Minibinder variants against a STAS domain-containing protein

The target is a STAS domain-containing protein from Alteromonadales.

Target sequence: MINLANAQAHKIVSLPNDFSGFAVDGFKDEFEGLVDTDTDFIILDFSKTEFIDSSGIGAVVFLYKRIEKKSHKLSLLNVTGQPFKLMNLLRVDKTIPFIDSI

Starting binder sequence: SELEEAKADIRRVKKKIAKQKNPALRDYSADLADFMMDLLEAGEGVDQELIDAIRAQLVDIEAELEAAQ

Predicted complex (target, then binder):
Amino acid sequence: MINLANAQAHKIVSLPNDFSGFAVDGFKDEFEGLVDTDTDFIILDFSKTEFIDSSGIGAVVFLYKRIEKKSHKLSLLNVTGQPFKLMNLLRVDKTIPFIDSI
Amino acid sequence: SELEEAKADIRRVKKKIAKQKNPALRDYSADLADFMMDLLEAGEGVDQELIDAIRAQLVDIEAELEAAQ
Repeated sequence: MINLANAQAHKIVSLPNDFSGFAVDGFKDEFEGLVDTDTDFIILDFSKTEFIDSSGIGAVVFLYKRIEKKSHKLSLLNVTGQPFKLMNLLRVDKTIPFIDSI
Repeated sequence: SELEEAKADIRRVKKKIAKQKNPALRDYSADLADFMMDLLEAGEGVDQELIDAIRAQLVDIEAELEAAQ
């Protein structure tokens, strides 16, 4: 039985294998919708994501700034490989939590 | 210094970003550039590895801006 006092509402968006360039552009409307959601916890799922570029990191940072203005939370789930290396080099993990489970 | 050069590079690239007509590319690149400037201005944890990573990302941003023309 789920204890409703401990339940957390969250929204999970799965990112594609290649989150760069044209793919990032195609997520603009979905990311704007995440800012407007009434869910306190937003999760970007990187489980399938093997590549990210400056546009992709920019989109993540853009989303973070807007969600934090609404006092909601953004977390990045299952960041590994090249996305982990690049975001760690840019200290993104110091600002946006990386998680391995919900 | 390399720190001041990296900050100058961010400022130079931000001027190019501002001219970009694609709203997603402009807005995302601008927020990334601001994020990287904040890292350099905070002073803590700034080392050669961070400076190199920032400069590499500025090259990638510039390439994306050129490709989007």

All structures and outcomes here come from computed predictions of the interface, and none from measurement.

What does G45N, in a binder loop, do to the starting design?

Prediction: The edit is expected to hurt badly. Binder Gly45 only grazes target Arg91, and with asparagine the binder cannot be placed reliably. So light a contact does not explain the loss, though the loop may need a backbone shape that glycine adopts most easily.

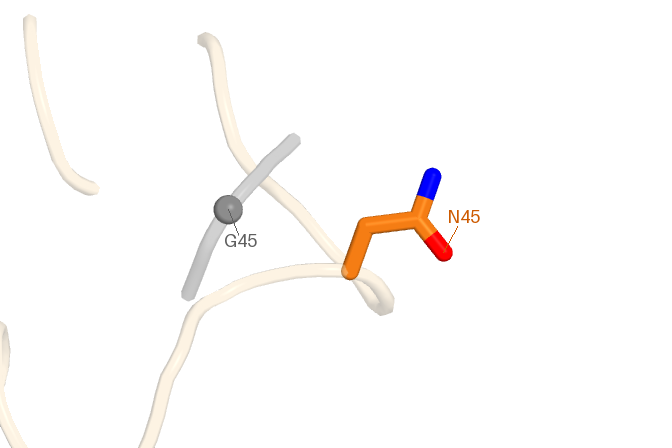
G45N is overlaid on the earlier pose, old side chain gray and new one orange, with no target residue (otherwise blue) near enough to draw. Here and below, any dashes link polar atoms that lie close in one sampled model; the text counts only contacts that most of the models share.

How does E49Y, in binder helix 3, compare with the start?

Prediction: It comes out far behind. Binder Glu49 rests against target Leu89, whereas Tyr49 meets target Val61. Binder Ala53 also leaves Leu89, and binder Glu64 loses its hydrogen bond to target Ser55, suggesting that the binder shifts to accommodate the ring.

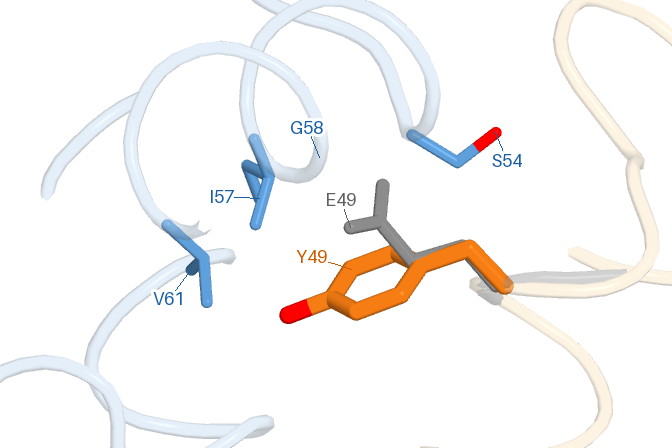
E49Y is shown with target Ser54, Ile57, Gly58 and Val61, the old binder overlaid on the new pose.

What follows when D60I trades an acid for a hydrophobic side chain in helix 3?

Prediction: Predicted affinity falls sharply. Binder Asp60 just brushes target Ser54, and the variant has no dependable binding arrangement. Isoleucine may be a poor neighbor for this polar spot, but the contacts leave the cause open.

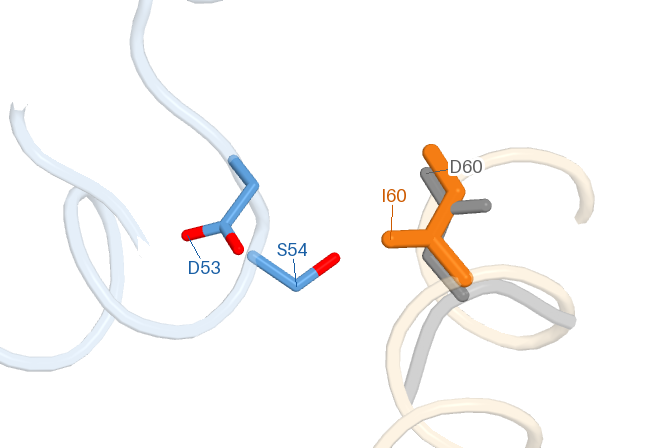
D60I is overlaid on the earlier pose beside target Asp53 and Ser54.

Does adding a hydroxyl to helix 3 with A53S matter?

Prediction: This is a much poorer predicted binder. Binder Ala53 sits against target Leu89, while the serine variant yields no trustworthy complex. A hydroxyl beside leucine could lose water without finding a hydrogen-bond partner.

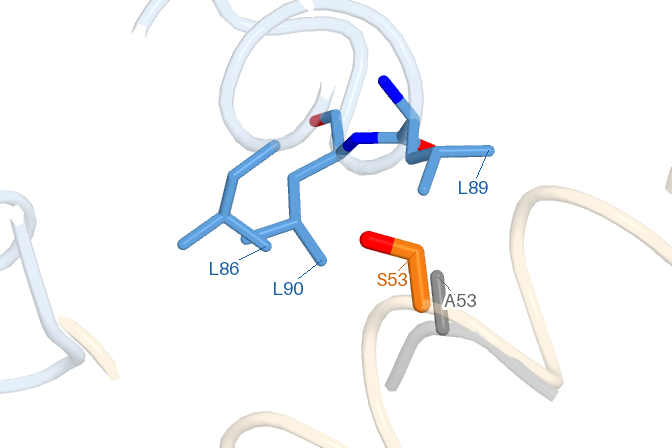
A53S is overlaid on the earlier pose near target Leu86, Leu89 and Leu90.

What about reversing a charge late in helix 3 with E64R?

Prediction: The variant is expected to be a far weaker binder. Binder Glu64 hydrogen-bonds to target Ser55 but lies near the like-charged target Asp53. Arginine might seem a natural partner for that acid, yet no reliable placement emerges. Its long side chain may not fit here.

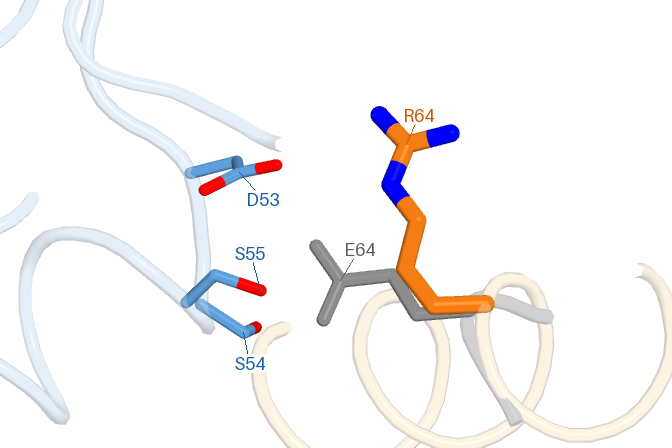
E64R is overlaid on the earlier pose beside target Asp53, Ser54 and Ser55.

How does the design respond to F35Q in helix 2?

Prediction: Predicted affinity falls steeply. Binder Phe35 lies against target Val61, Val92 and Thr95, and with glutamine the binding arrangement becomes uncertain. A flexible amide is probably a poor substitute for a ring on this largely nonpolar patch.

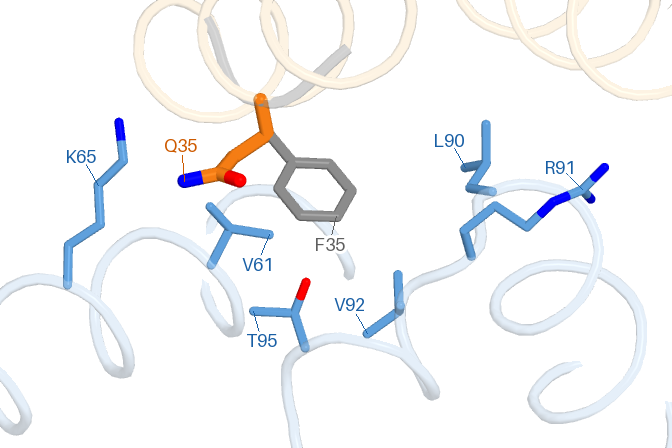
F35Q is overlaid on the earlier pose among target residues including Val61, Val92 and Thr95.

Where does E64L, which removes the charge at binder position 64, stand?

Prediction: It comes out far behind the start, with no convincing placement. Leucine would remove the repulsion from target Asp53, but it cannot replace the glutamate's hydrogen bond to target Ser55. This site appears to need a polar group.

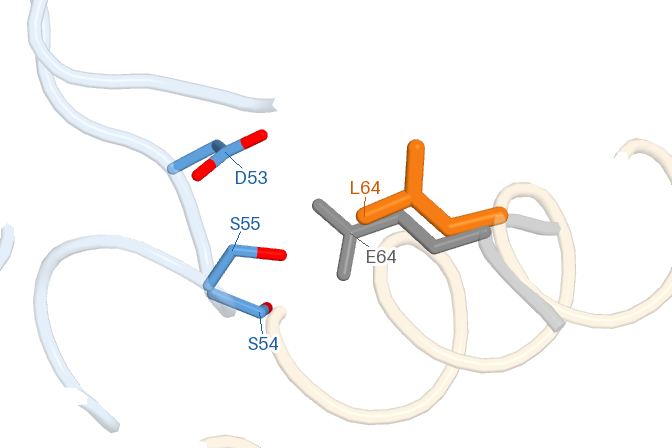
E64L is set on the earlier pose with target Asp53, Ser54 and Ser55.

What happens when F35I swaps the helix 2 ring for a branched hydrocarbon?

Prediction: The edit is expected to hurt greatly. No dependable complex replaces the one in which binder Phe35 covers target Val61, Val92 and Thr95. Hydrophobicity alone seems insufficient, and the ring's reach and flat shape probably matter.

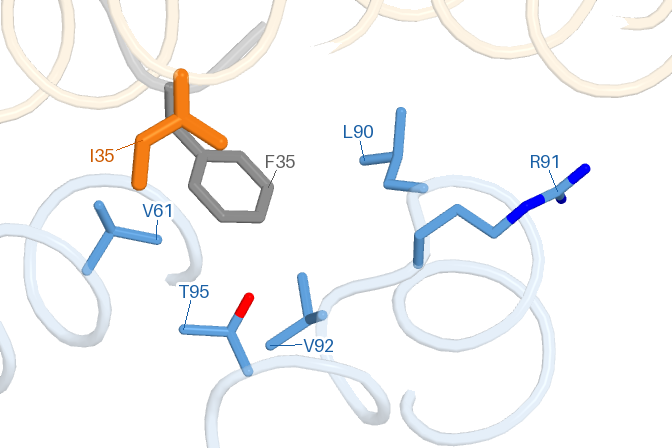
F35I is shown with target Val61, Leu90, Arg91, Val92 and Thr95.

How does Y28E, earlier in helix 2, fare?

Prediction: It is a far poorer predicted binder. Binder Tyr28 spans target Val24, Gly58, Ala59 and Phe62, and the variant cannot be positioned with confidence. Glutamate would bring less surface and an unpaired charge to a nonpolar site, which likely accounts for the loss.

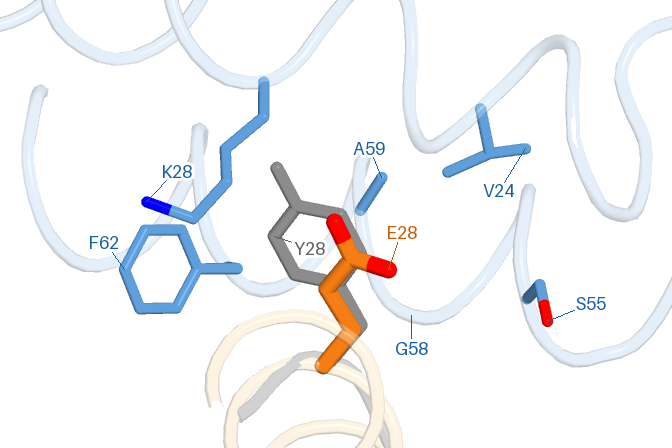
Y28E appears with target residues including Val24, Gly58, Ala59 and Phe62.

What is the effect of placing a large aromatic in helix 2 with D31W?

Prediction: Predicted affinity falls a long way. Binder Asp31 contacts target Phe62 and Lys65 and forms salt bridges with target Lys65 and Arg66. Tryptophan keeps the packing but gives up the charge pairing. Binder Ala24, Asp27 and Glu64 also lose their respective contacts with target Lys28, Phe62 and Ser55, so its bulk may disturb the wider fit.

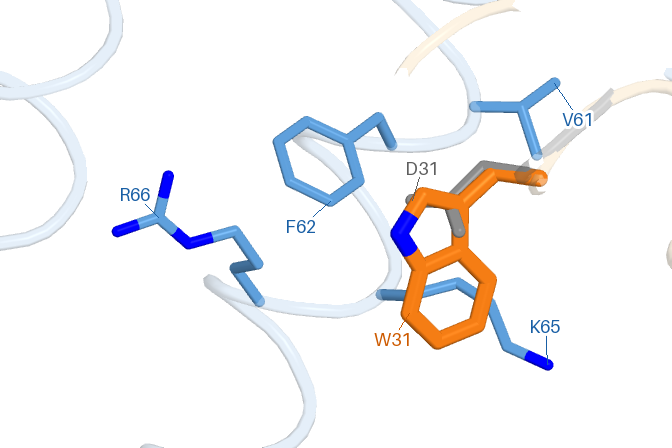
D31W is shown with target Val61, Phe62, Lys65 and Arg66.

What does a small nonpolar side chain do at binder position 28, as in Y28V?

Prediction: The variant is expected to be a much weaker binder, and its position on the target is unresolved. Valine is probably too short to cover target Val24, Gly58, Ala59 and Phe62 as tyrosine does. Together with Y28E, this points to a need for a broad ring.

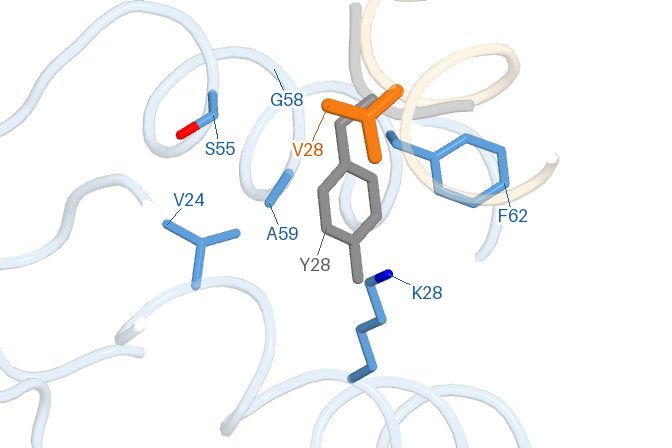
Y28V appears with target residues including Val24, Gly58, Ala59 and Phe62.

How does a positive charge in helix 2, from F35K, affect the design?

Prediction: It comes out far behind, and the start remains the current lead. No reliable complex is found. Lysine would put a charge where binder Phe35 meets target Val61, Val92 and Thr95, and like glutamine and isoleucine it lacks the ring this patch seems to prefer.

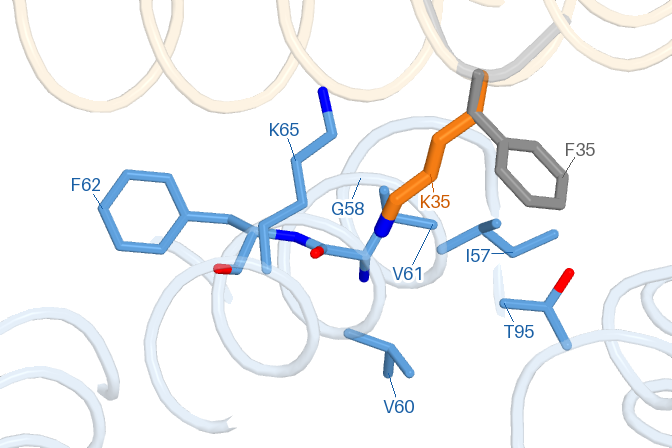
F35K is overlaid on the earlier pose among target residues including Val61, Phe62, Lys65 and Thr95.

What comes of exchanging leucine for an amide in helix 2 with L32Q?

Prediction: Predicted affinity rises. Binder Leu32 touches only target Ser54, while Gln32 also reaches target Ile57 and Gly58. Elsewhere, binder Gly45 gains a backbone hydrogen bond to target Arg91, binder Ala53 meets target Leu90, and binder Gln57 settles against Ser54. A longer side chain with a polar tip may suit the serine and nearby backbone, letting the binder seat more closely. This variant becomes the current lead, and L32Q is carried forward.

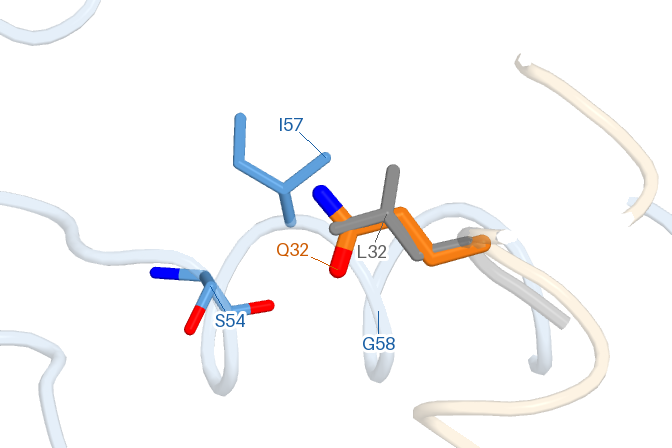
L32Q is shown with target Ser54, Ile57 and Gly58.

With Gln32 in place, how does Q57M in helix 3 perform?

Prediction: It is a much poorer predicted binder than the current lead. Met57 keeps the glutamine's contacts with target Ser54 and Leu90 and adds target Ile57, while binder Gln32 gains a hydrogen bond to the Ser54 backbone. However, binder Ala53 leaves Leu90, and binder Glu64, though no longer close to target Asp53, loses a hydrogen bond to Ser54. Extra local contact may come at the expense of how the helix sits.

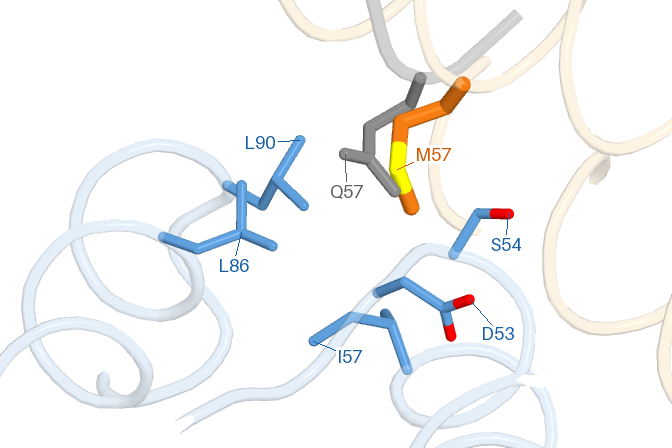
Q57M appears with target Asp53, Ser54, Ile57, Leu86 and Leu90.

What does enlarging binder position 53 with A53V do?

Prediction: The edit is expected to hurt severely. In the current lead, binder Ala53 nestles against target Leu89 and Leu90, but with valine no credible placement is found. The chemistry matches the leucines, so the likelier problem is space, or valine's lower preference for helices.

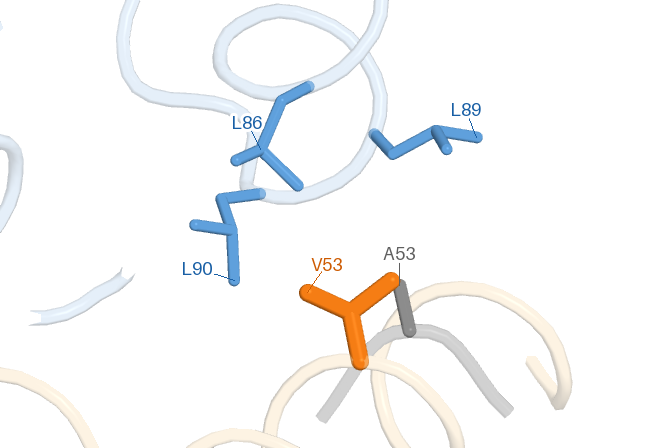
A53V is shown with target Leu86, Leu89 and Leu90.

How does E49Y behave when combined with L32Q?

Prediction: It comes out far behind the current lead. Binder Glu49 still lies against target Leu89 before the edit, and this time the tyrosine variant has no dependable arrangement at all. The ring appears hard to accommodate in either background.

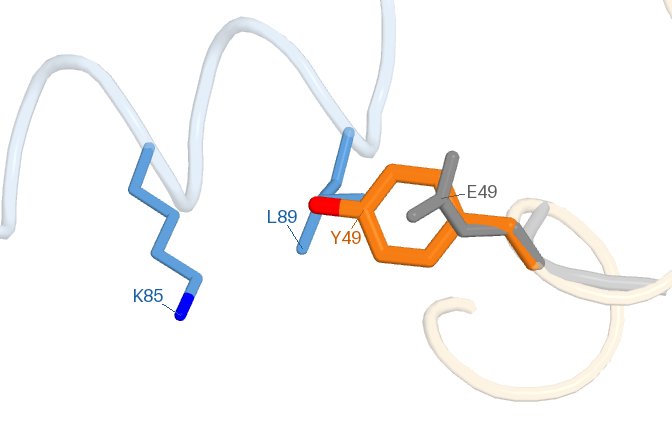
E49Y is overlaid on the earlier pose near target Lys85 and Leu89.

What if D31G removes a side chain from helix 2?

Prediction: The variant is expected to be a weaker binder. Gly31 only skims target Val61 and Lys65, giving up the aspartate's packing against target Phe62 and Lys65 and its salt bridges to target Lys65 and Arg66. Binder Glu64 also stops packing against target Ser55 and bonding to its backbone. As with D31W, lost charge pairing is a plausible cause, and glycine may loosen the helix too.

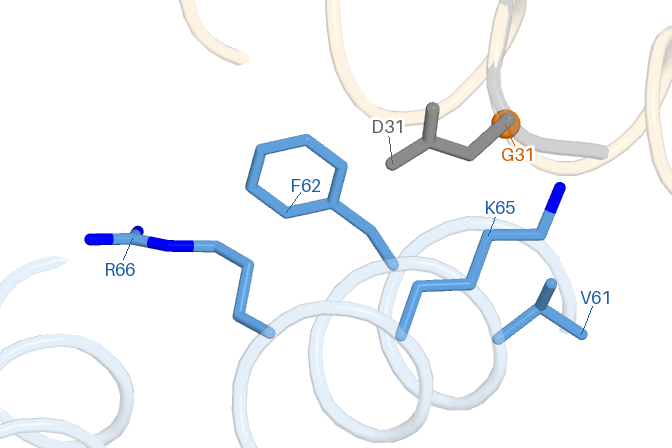
D31G appears with target Val61, Phe62, Lys65 and Arg66.

Where does A53I, in helix 3, leave the design?

Prediction: Predicted affinity falls heavily. The fit of binder Ala53 against target Leu89 and Leu90 gives way to an uncertain complex. Serine, valine and isoleucine differ in polarity but are all larger than alanine, so limited room is the simplest shared explanation.

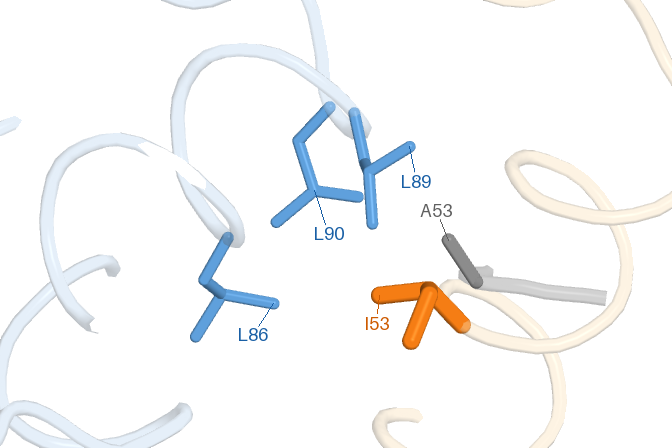
A53I is shown with target Leu86, Leu89 and Leu90.

What is the result of putting an imidazole in helix 3 with E64H?

Prediction: This is a better predicted binder than the current lead. Binder Glu64 hydrogen-bonds to target Ser54 and Ser55 but sits near the negative charge of target Asp53. His64 keeps a hydrogen bond to Ser55 and forms one with Asp53 itself. Binder Gln57 now touches target Leu86, and binder Asp60 bonds to the Ser54 backbone, although it also comes close to Asp53. Histidine probably supplies the hydrogen bonding that leucine lacks in a more compact form than arginine. E64H is kept.

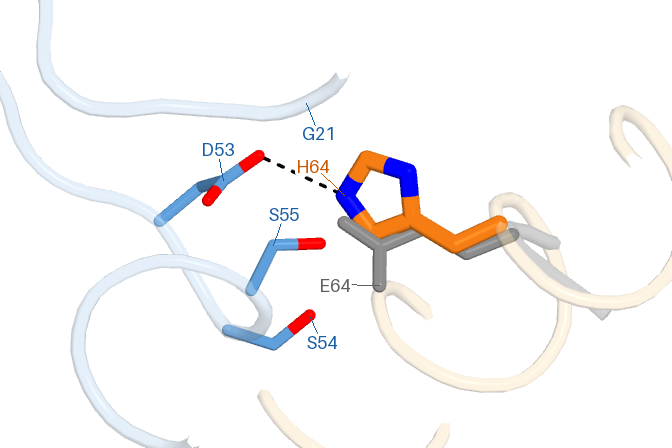
E64H appears with target Gly21, Asp53, Ser54 and Ser55.

The best design overall carries L32Q and E64H. It comes out far ahead of the start in the prediction, and its interface is modelled with confidence.

Final binder sequence: SELEEAKADIRRVKKKIAKQKNPALRDYSADQADFMMDLLEAGEGVDQELIDAIRAQLVDIEAHLEAAQ

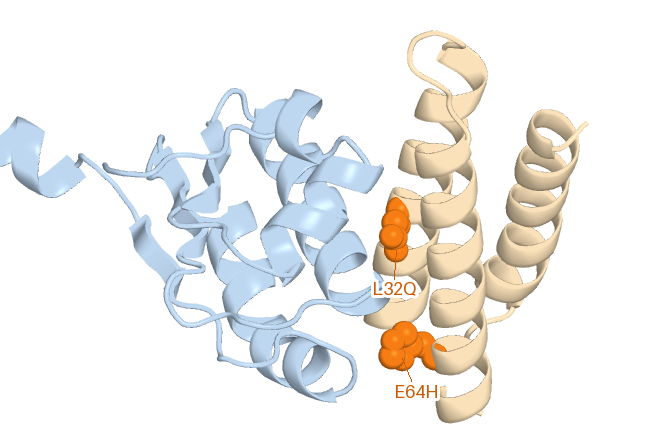
The whole final complex is shown with the target pale blue, the binder pale orange and the side chains that differ from the start as orange spheres.

Against this target, the predictions favor aromatic anchors on binder helix 2: Tyr28 over target Val24, Gly58, Ala59 and Phe62, and Phe35 against target Val61, Val92 and Thr95. Charged or smaller replacements are disfavored at both. Between them, binder position 31 does best with an acid paired to target Lys65 and Arg66, and position 32 with glutamine reaching across target Ser54, Ile57 and Gly58.

On binder helix 3, the predictions favor a very small side chain at position 53, facing the target's leucines, and polar residues along target Asp53, Ser54 and Ser55. Binder Gln57, Asp60 and His64 fill that role, with histidine able to hydrogen-bond to both acid and serine. Binder Gly45 is also worth keeping in the loop, where its backbone meets target Arg91.

The changes to avoid, by these predictions, are hydrophobic swaps at binder positions 57, 60 and 64, arginine at 64, large rings at 31 and 49, and added bulk at 53. An opposite charge or an extra contact is not enough by itself, since the side chain's size and hydrogen bonding also appear to decide the fit.